# A minibinder interface, one side chain at a time

The target is a leucine rich repeat variant from a marine sediment metagenome.

Target sequence: MYDTPCPGRNRKPRLDYEELKMQIALGTLPPEYIRAQVHDPEVLDRLANLPDEEVRTAVAVHPKVRLDTLLRLVEDPTTSTPLLVLLAAHSKMTKEVLFKLAEHKDPRVSEEAKGVLFIRSKGHINIQDD

Starting binder sequence: MDDDEESYRSYIWNNLLFKATVIAVRLIMHYPDEEAREIFKERVDELLDSTGLSDDEKEFLKKFFLKKFEMYLDLMREEFRKKQ

All structures here are computed, and effects on binding are judged from those predictions rather than measured.

## Helix 1 and the target's arginines

The first design carries p.Asn14Thr in binder helix 1 and comes out ahead in the prediction, becoming the incumbent on which further substitutions are made. Asn14 hydrogen-bonds to target Arg120 and the backbone of target Ser91. Threonine gives up those bonds but still rests against both residues. Its compact shape may fit better, though the contacts alone do not explain the gain.

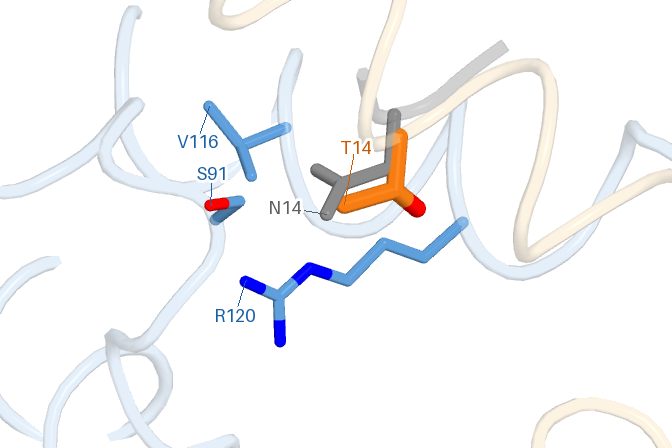
The p.Asn14Thr site, with the old side chain gray, the new one orange, and target Ser91, Val116 and Arg120 blue. In every panel, a dashed line is a polar contact in that particular model; only those that persist from model to model count as bonds in the text.

At the same position, p.Thr14Glu comes out behind, so threonine stays. Glutamate keeps contact with target Arg120 but leaves Ser91, and the binder shifts, separating its Trp13, Thr21 and Leu75 from target Gly123, Ala89 and Thr81, respectively. An acid beside an arginine looks attractive, yet no salt bridge forms, and the longer, charged side chain may be hard to accommodate.

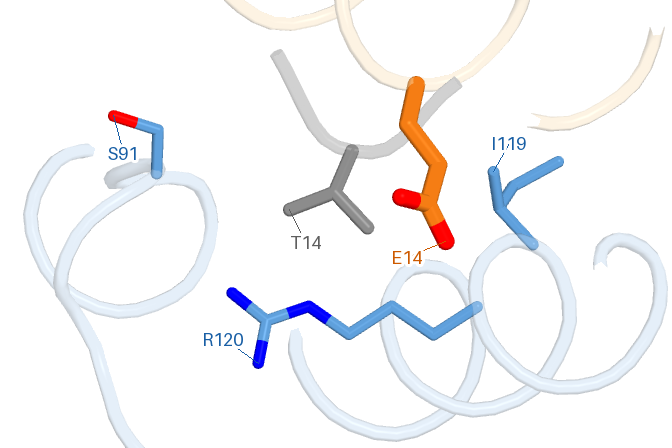
The p.Thr14Glu substitution beside target Ser91, Ile119 and Arg120.

Further along helix 1, p.Arg26Glu finishes about level with the incumbent and is not kept. It replaces a like-charge pairing with target Arg35 by a salt bridge, while binder Trp13 loses touch with target Gly123. A salt bridge can be worth little when water competes for the charges, which may be the case here.

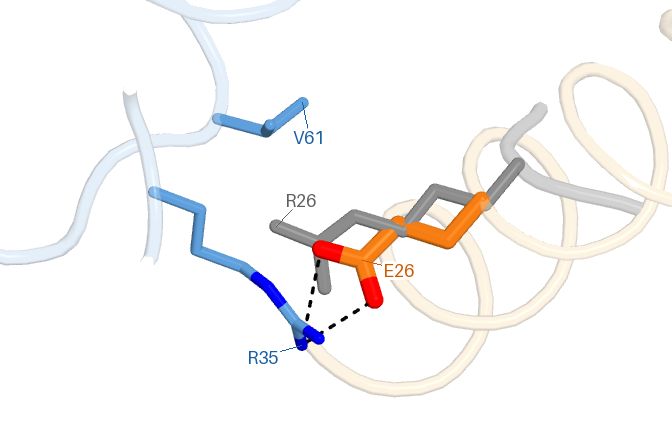
The p.Arg26Glu substitution with target Arg35 and Val61.

## Helix 3 and its partners on helix 1

Combining p.Phe64Tyr and p.Met71Arg in helix 3 puts the design ahead in the prediction, and both are carried forward. Tyr64 lies against target Ile119 as phenylalanine did, and position 71 has no stable target contact on either side of this change. Binder Tyr72 loses a hydrogen bond to the backbone of target Leu86. These contacts offer no clear reason for the gain, and neither substitution can take sole credit.

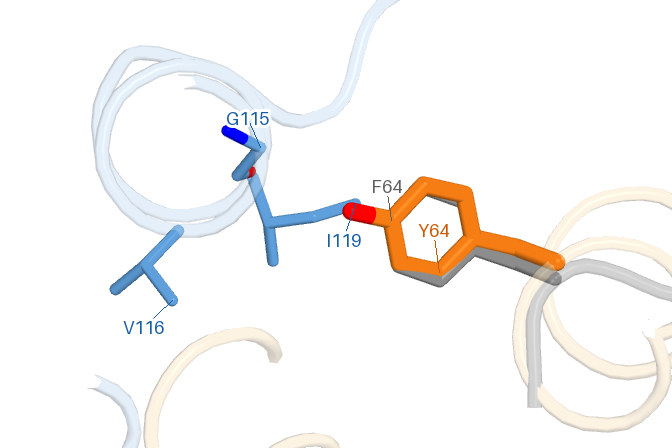
The p.Phe64Tyr substitution near target Gly115, Val116 and Ile119.

With p.Glu78Asp and p.Lys83Arg, near the end of helix 3, the prediction is essentially unchanged and the incumbent stands. Aspartate, one carbon shorter, loses the salt bridge to target Arg108, and Arg83 drops lysine's faint contact with target Glu53. The incumbent's bridge from binder Arg26 to target Glu32 also goes, suggesting that these charge pairs contribute little.

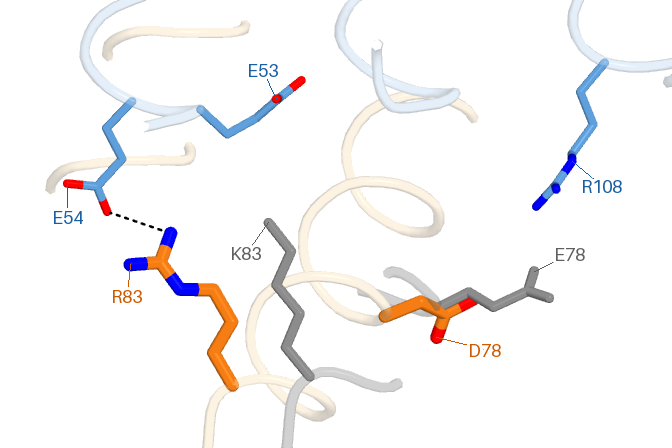
The p.Glu78Asp and p.Lys83Arg substitutions with target Glu53, Glu54 and Arg108.

A design pairing p.Arg26Phe in helix 1 with p.Glu79Asp in helix 3 comes out behind and is set aside. Phe26 removes both the bridge to target Glu32 and the like-charge pairing with Arg35, finding no steady partner instead. Asp79 still meets target Pro82, but binder Tyr72 no longer does. That lost packing or an unpartnered hydrophobic ring could account for the decline.

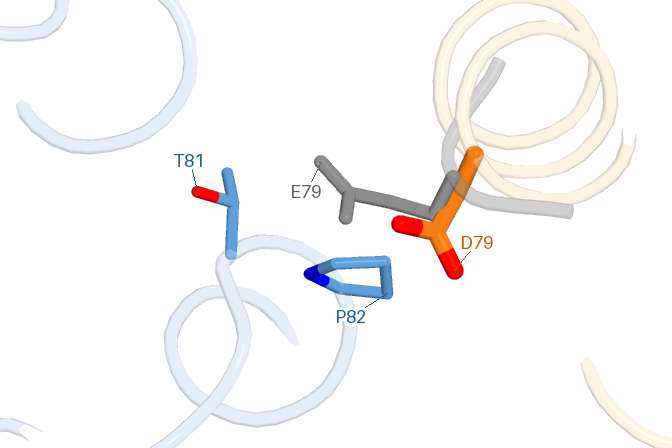
The p.Glu79Asp substitution beside target Thr81 and Pro82.

Together, p.Phe18Tyr in helix 1 and p.Phe60Ile in helix 3 fall behind the incumbent. Both positions keep their target partners: His90 and Ser91 for position 18, Ile125 for position 60. Binder Tyr64 also reaches Ile125, but binder Trp13, Thr14 and Leu17 part from target Ile119, Ser91 and Val116, respectively. Either the added hydroxyl or the smaller residue at 60 may unsettle helix 1.

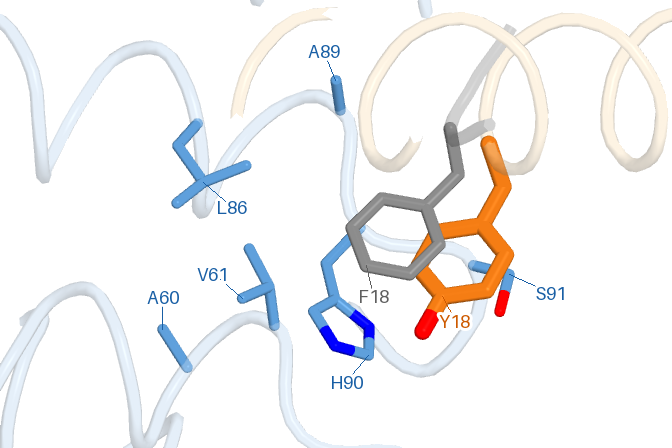
The p.Phe18Tyr substitution among target Val61, Ala89, His90 and Ser91.

Next come p.Glu6Tyr, early in helix 1, and the reversion p.Tyr64Phe, which come out roughly even with the incumbent and are not adopted. Tyr6 grazes target Arg120, where glutamate had no lasting contact. Phe64 keeps target Ile119 and adds Gly115. Either ring therefore seems acceptable at 64, although the change at 6 could mask a difference.

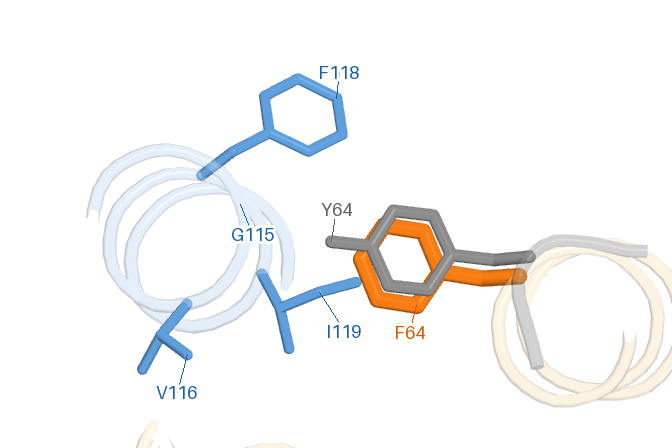
The p.Tyr64Phe substitution with target Gly115, Val116, Phe118 and Ile119.

In the middle of helix 3, p.Lys68His makes no clear difference to the prediction, and lysine remains. Its salt bridge with target Glu112 becomes a hydrogen bond from histidine. Since histidine is usually uncharged, a polar partner may be enough for this glutamate.

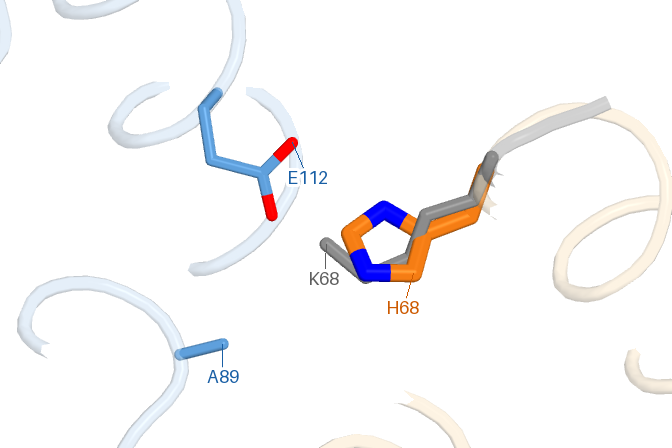
The p.Lys68His substitution near target Ala89 and Glu112.

## Bulky side chains along both helices

The helix 1 substitutions p.Arg9Phe and p.Phe18Leu come out far behind in the prediction and are dropped. In the incumbent, Arg9 only brushes target Gly123 and His124, while Phe18 lies against the target's His90 and Ser91 loop. The new design cannot be placed reliably, so its contacts are unknown. Leucine may be a poor replacement for the broad ring, but Phe9 could also be responsible.

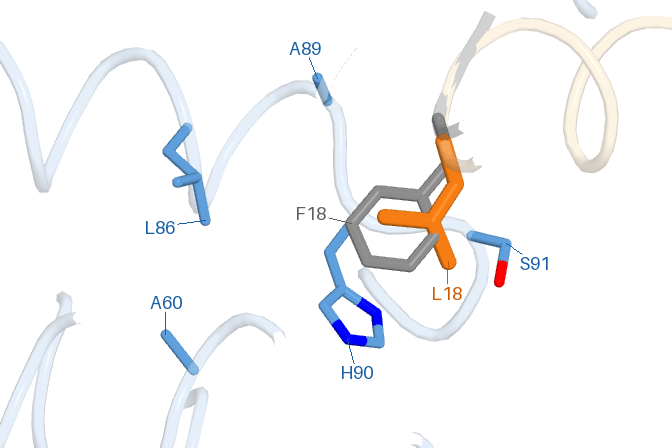
The p.Phe18Leu substitution with target Leu86, Ala89, His90 and Ser91.

Introducing p.Arg26Trp in helix 1 and p.Leu75Val in helix 3 leaves the design behind the incumbent. Trp26 gives up the bridge to target Glu32 and gains no stable contact. The shorter Val75 retains target Thr81, Pro82 and Arg108 but misses Val85, and binder Tyr72 again loses target Pro82. Thinner packing and another unpartnered ring at 26 are both plausible causes.

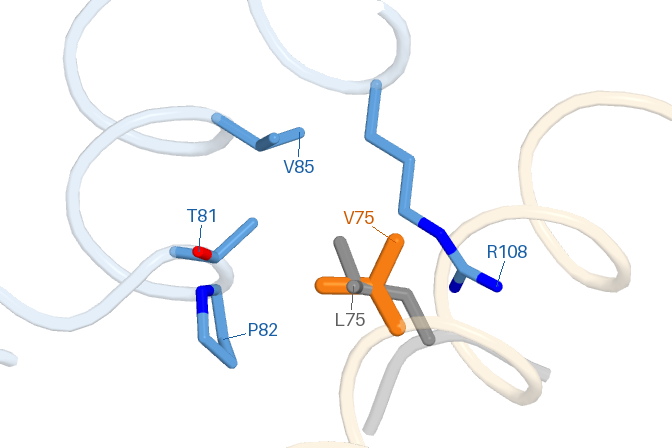
The p.Leu75Val substitution among target Thr81, Pro82, Val85 and Arg108.

When helix 1 takes p.Thr14Asp and p.Phe18Ile, the design lands far behind, and neither is kept. Thr14 and Phe18 both touch target Ser91, with Arg120 and His90 as their other respective partners. The altered complex is too uncertain to read. Earlier designs with an acid at 14 or without Phe18 also trailed, so either change may contribute.

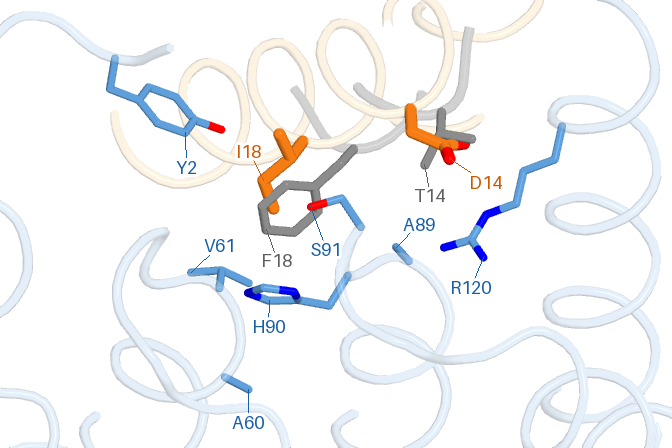
The p.Thr14Asp and p.Phe18Ile substitutions near target Val61, His90, Ser91 and Arg120.

Back on helix 3, p.Leu75Ile comes out about level, leaving leucine in place. Isoleucine loses target Thr81 but holds Pro82, Val85 and Arg108. This patch appears to tolerate different branching when the hydrophobic bulk is preserved.

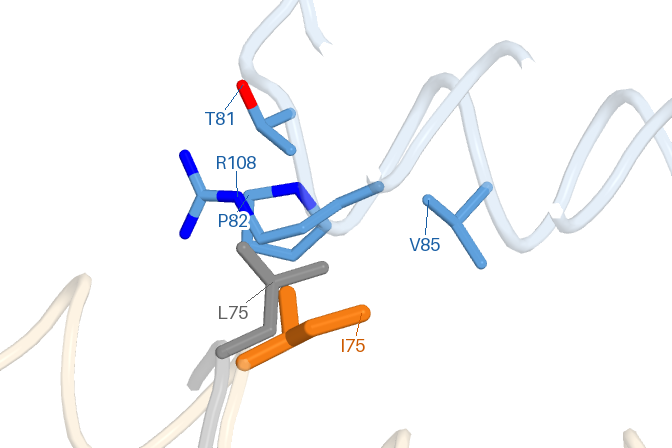
The p.Leu75Ile substitution with target Thr81, Pro82, Val85 and Arg108.

Tried on the present incumbent, p.Arg26Glu again roughly ties and is not retained. This time glutamate has no steady target partner. Removing arginine takes away an attraction to target Glu32 along with a repulsion from target Arg35, and the effects may cancel.

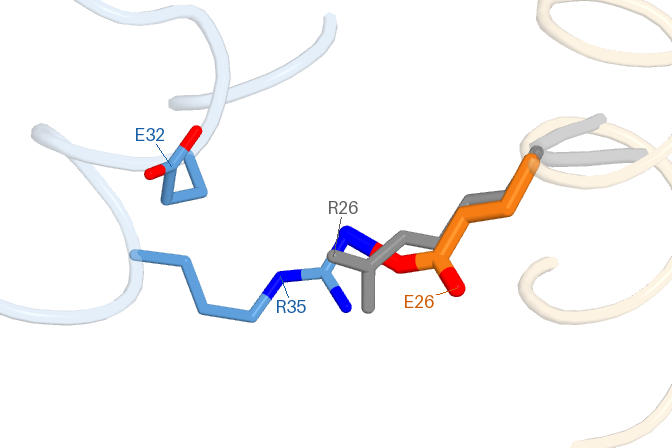
The p.Arg26Glu substitution beside target Glu32 and Arg35.

The prediction puts p.Trp13Ile with p.Arg26Thr, both in helix 1, behind the incumbent. Ile13 touches target Ile119 but lacks tryptophan's reach to Gly123, and binder Leu17 loses Ile119. Thr26 has no lasting contact to replace the bridge to target Glu32. Losing that bridge was tolerated before, which points toward the missing indole ring, but this design does not isolate it.

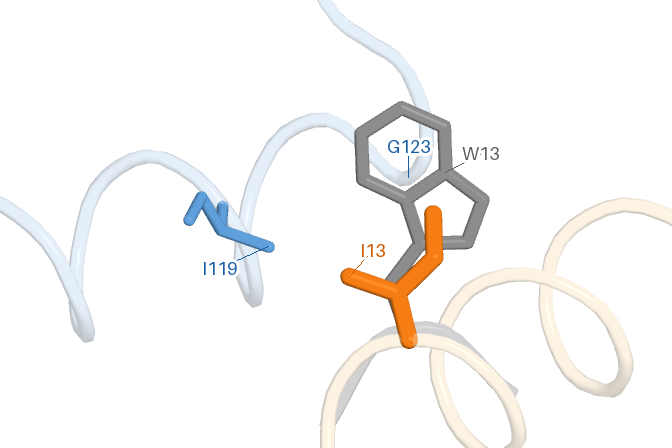
The p.Trp13Ile substitution near target Ile119 and Gly123.

## Around target Pro82, Ser91 and Ile119

With p.Asn15Glu and p.Val25Phe in helix 1, the design comes out ahead in the prediction and becomes the incumbent. Asn15 only skims target Ser91, whereas Glu15 hydrogen-bonds to it. Val25 scarcely reaches target Thr57 and Leu86, whereas the larger Phe25 settles against Pro82 and Leu86, a nonpolar surface suited to a ring.

Binder Tyr72 also trades its hydrogen bond to the backbone of target Pro82 for packing and a hydrogen bond with Glu112, while binder Arg26 and Met29 release target Glu32 and Glu54, respectively. Turning marginal contacts into full ones probably helps, but the share of each substitution is unknown.

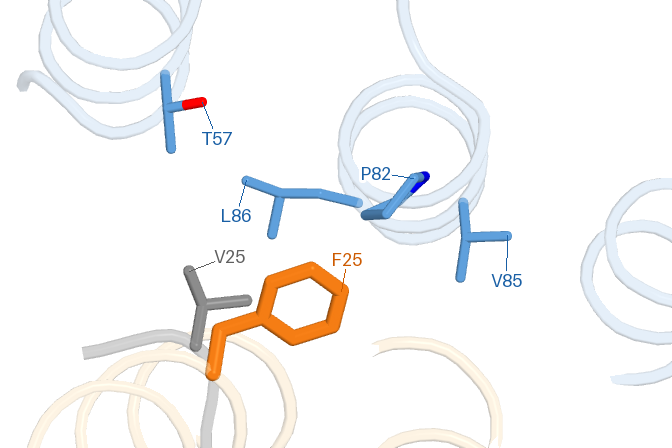
The p.Val25Phe substitution among target Thr57, Pro82, Val85 and Leu86.

Repeating p.Leu75Ile in this background gives a near tie, and Leu75 stays. Isoleucine keeps target Pro82 and Arg108 but now loses both Thr81 and Val85. This cautions against blaming the earlier valine design's decline on the Val85 contact alone.

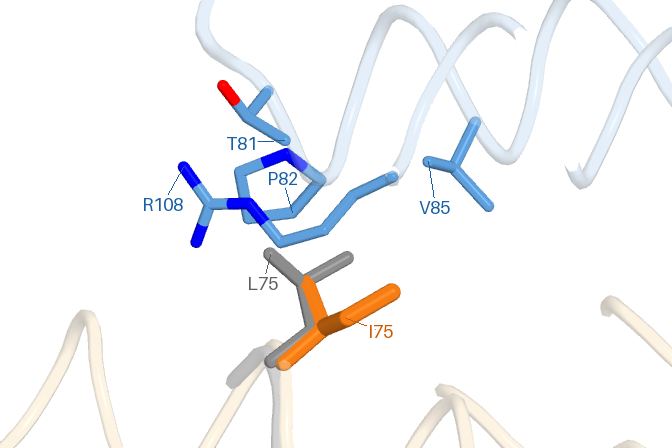
The p.Leu75Ile substitution beside target Thr81, Pro82, Val85 and Arg108.

The helix 3 pair p.Lys58Arg and p.Glu79Tyr comes out neither clearly ahead nor behind, and is not carried forward. Position 58 has no stable target contact with either residue. Tyr79 keeps target Pro82 and exchanges the salt bridge with Arg108 for packing against Ser80. Binder Lys82 also no longer sits close to the like-charged target Arg108, so gains and losses may balance.

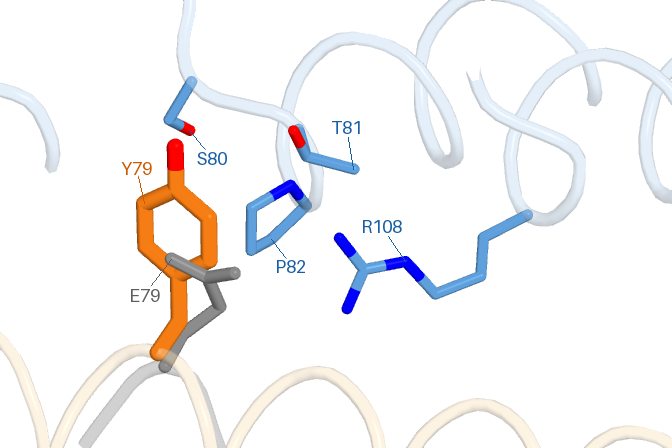
The p.Glu79Tyr substitution with target Ser80, Thr81, Pro82 and Arg108.

In helix 1, p.Arg9Gly and p.Leu17Ile leave the prediction about where it was, and the incumbent holds. Position 9 still just grazes target Gly123. Ile17 keeps target Ile119 but loses Val116, while binder Phe60 switches from target Phe118 to Ile119. The arginine side chain seems dispensable, and this hydrophobic cluster appears able to rearrange.

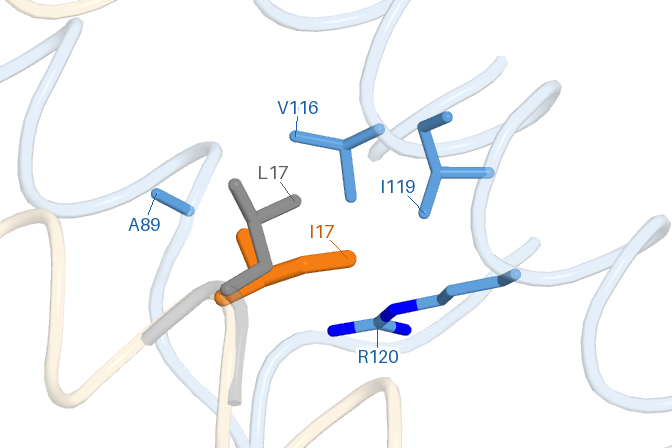
The p.Leu17Ile substitution near target Ala89, Val116, Ile119 and Arg120.

## The whole interface

The best design overall carries p.Asn14Thr, p.Asn15Glu, p.Val25Phe, p.Phe64Tyr and p.Met71Arg. It comes out far ahead of the starting binder in the prediction, with a confidently modelled interface.

Final binder sequence: MDDDEESYRSYIWTELLFKATVIAFRLIMHYPDEEAREIFKERVDELLDSTGLSDDEKEFLKKYFLKKFERYLDLMREEFRKKQ

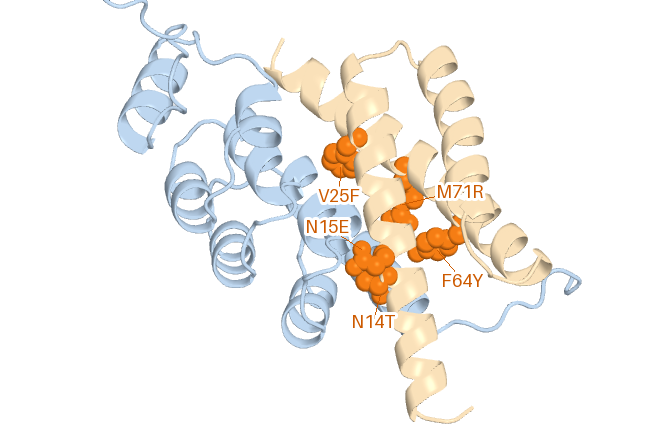
The final complex, with the target pale blue, the binder pale orange and side chains that differ from the start as orange spheres.

On binder helix 1, the predictions favor threonine at 14, against target Ser91 and Arg120, the only gain traced to a single substitution. They also favor keeping Phe18 against target His90 and Ser91, and Trp13 with an aliphatic residue at 17 against target Ile119. Glu15 and Phe25 are favored as a pair, supplying a hydrogen bond to target Ser91 and a ring over Pro82 and Leu86.

On binder helix 3, the preferred model has an aromatic ring at 64 against target Ile119, a hydrogen-bond donor at 68 for target Glu112, and leucine at 75 against target Pro82 and Arg108, where isoleucine does about as well. Binder Ser10, Thr21, Val22 and Tyr72 also line the interface but were never varied.

The predictions argue against acids at binder position 14, replacing Phe18, shrinking Trp13 or Leu75, and aromatic residues at 26, although only Glu14 among these was tested alone. Designs that rearrange charge pairs at binder positions 26, 78 and 79 bring no gain, so predicted binding seems to depend more on well-fitted side chains than on salt bridges.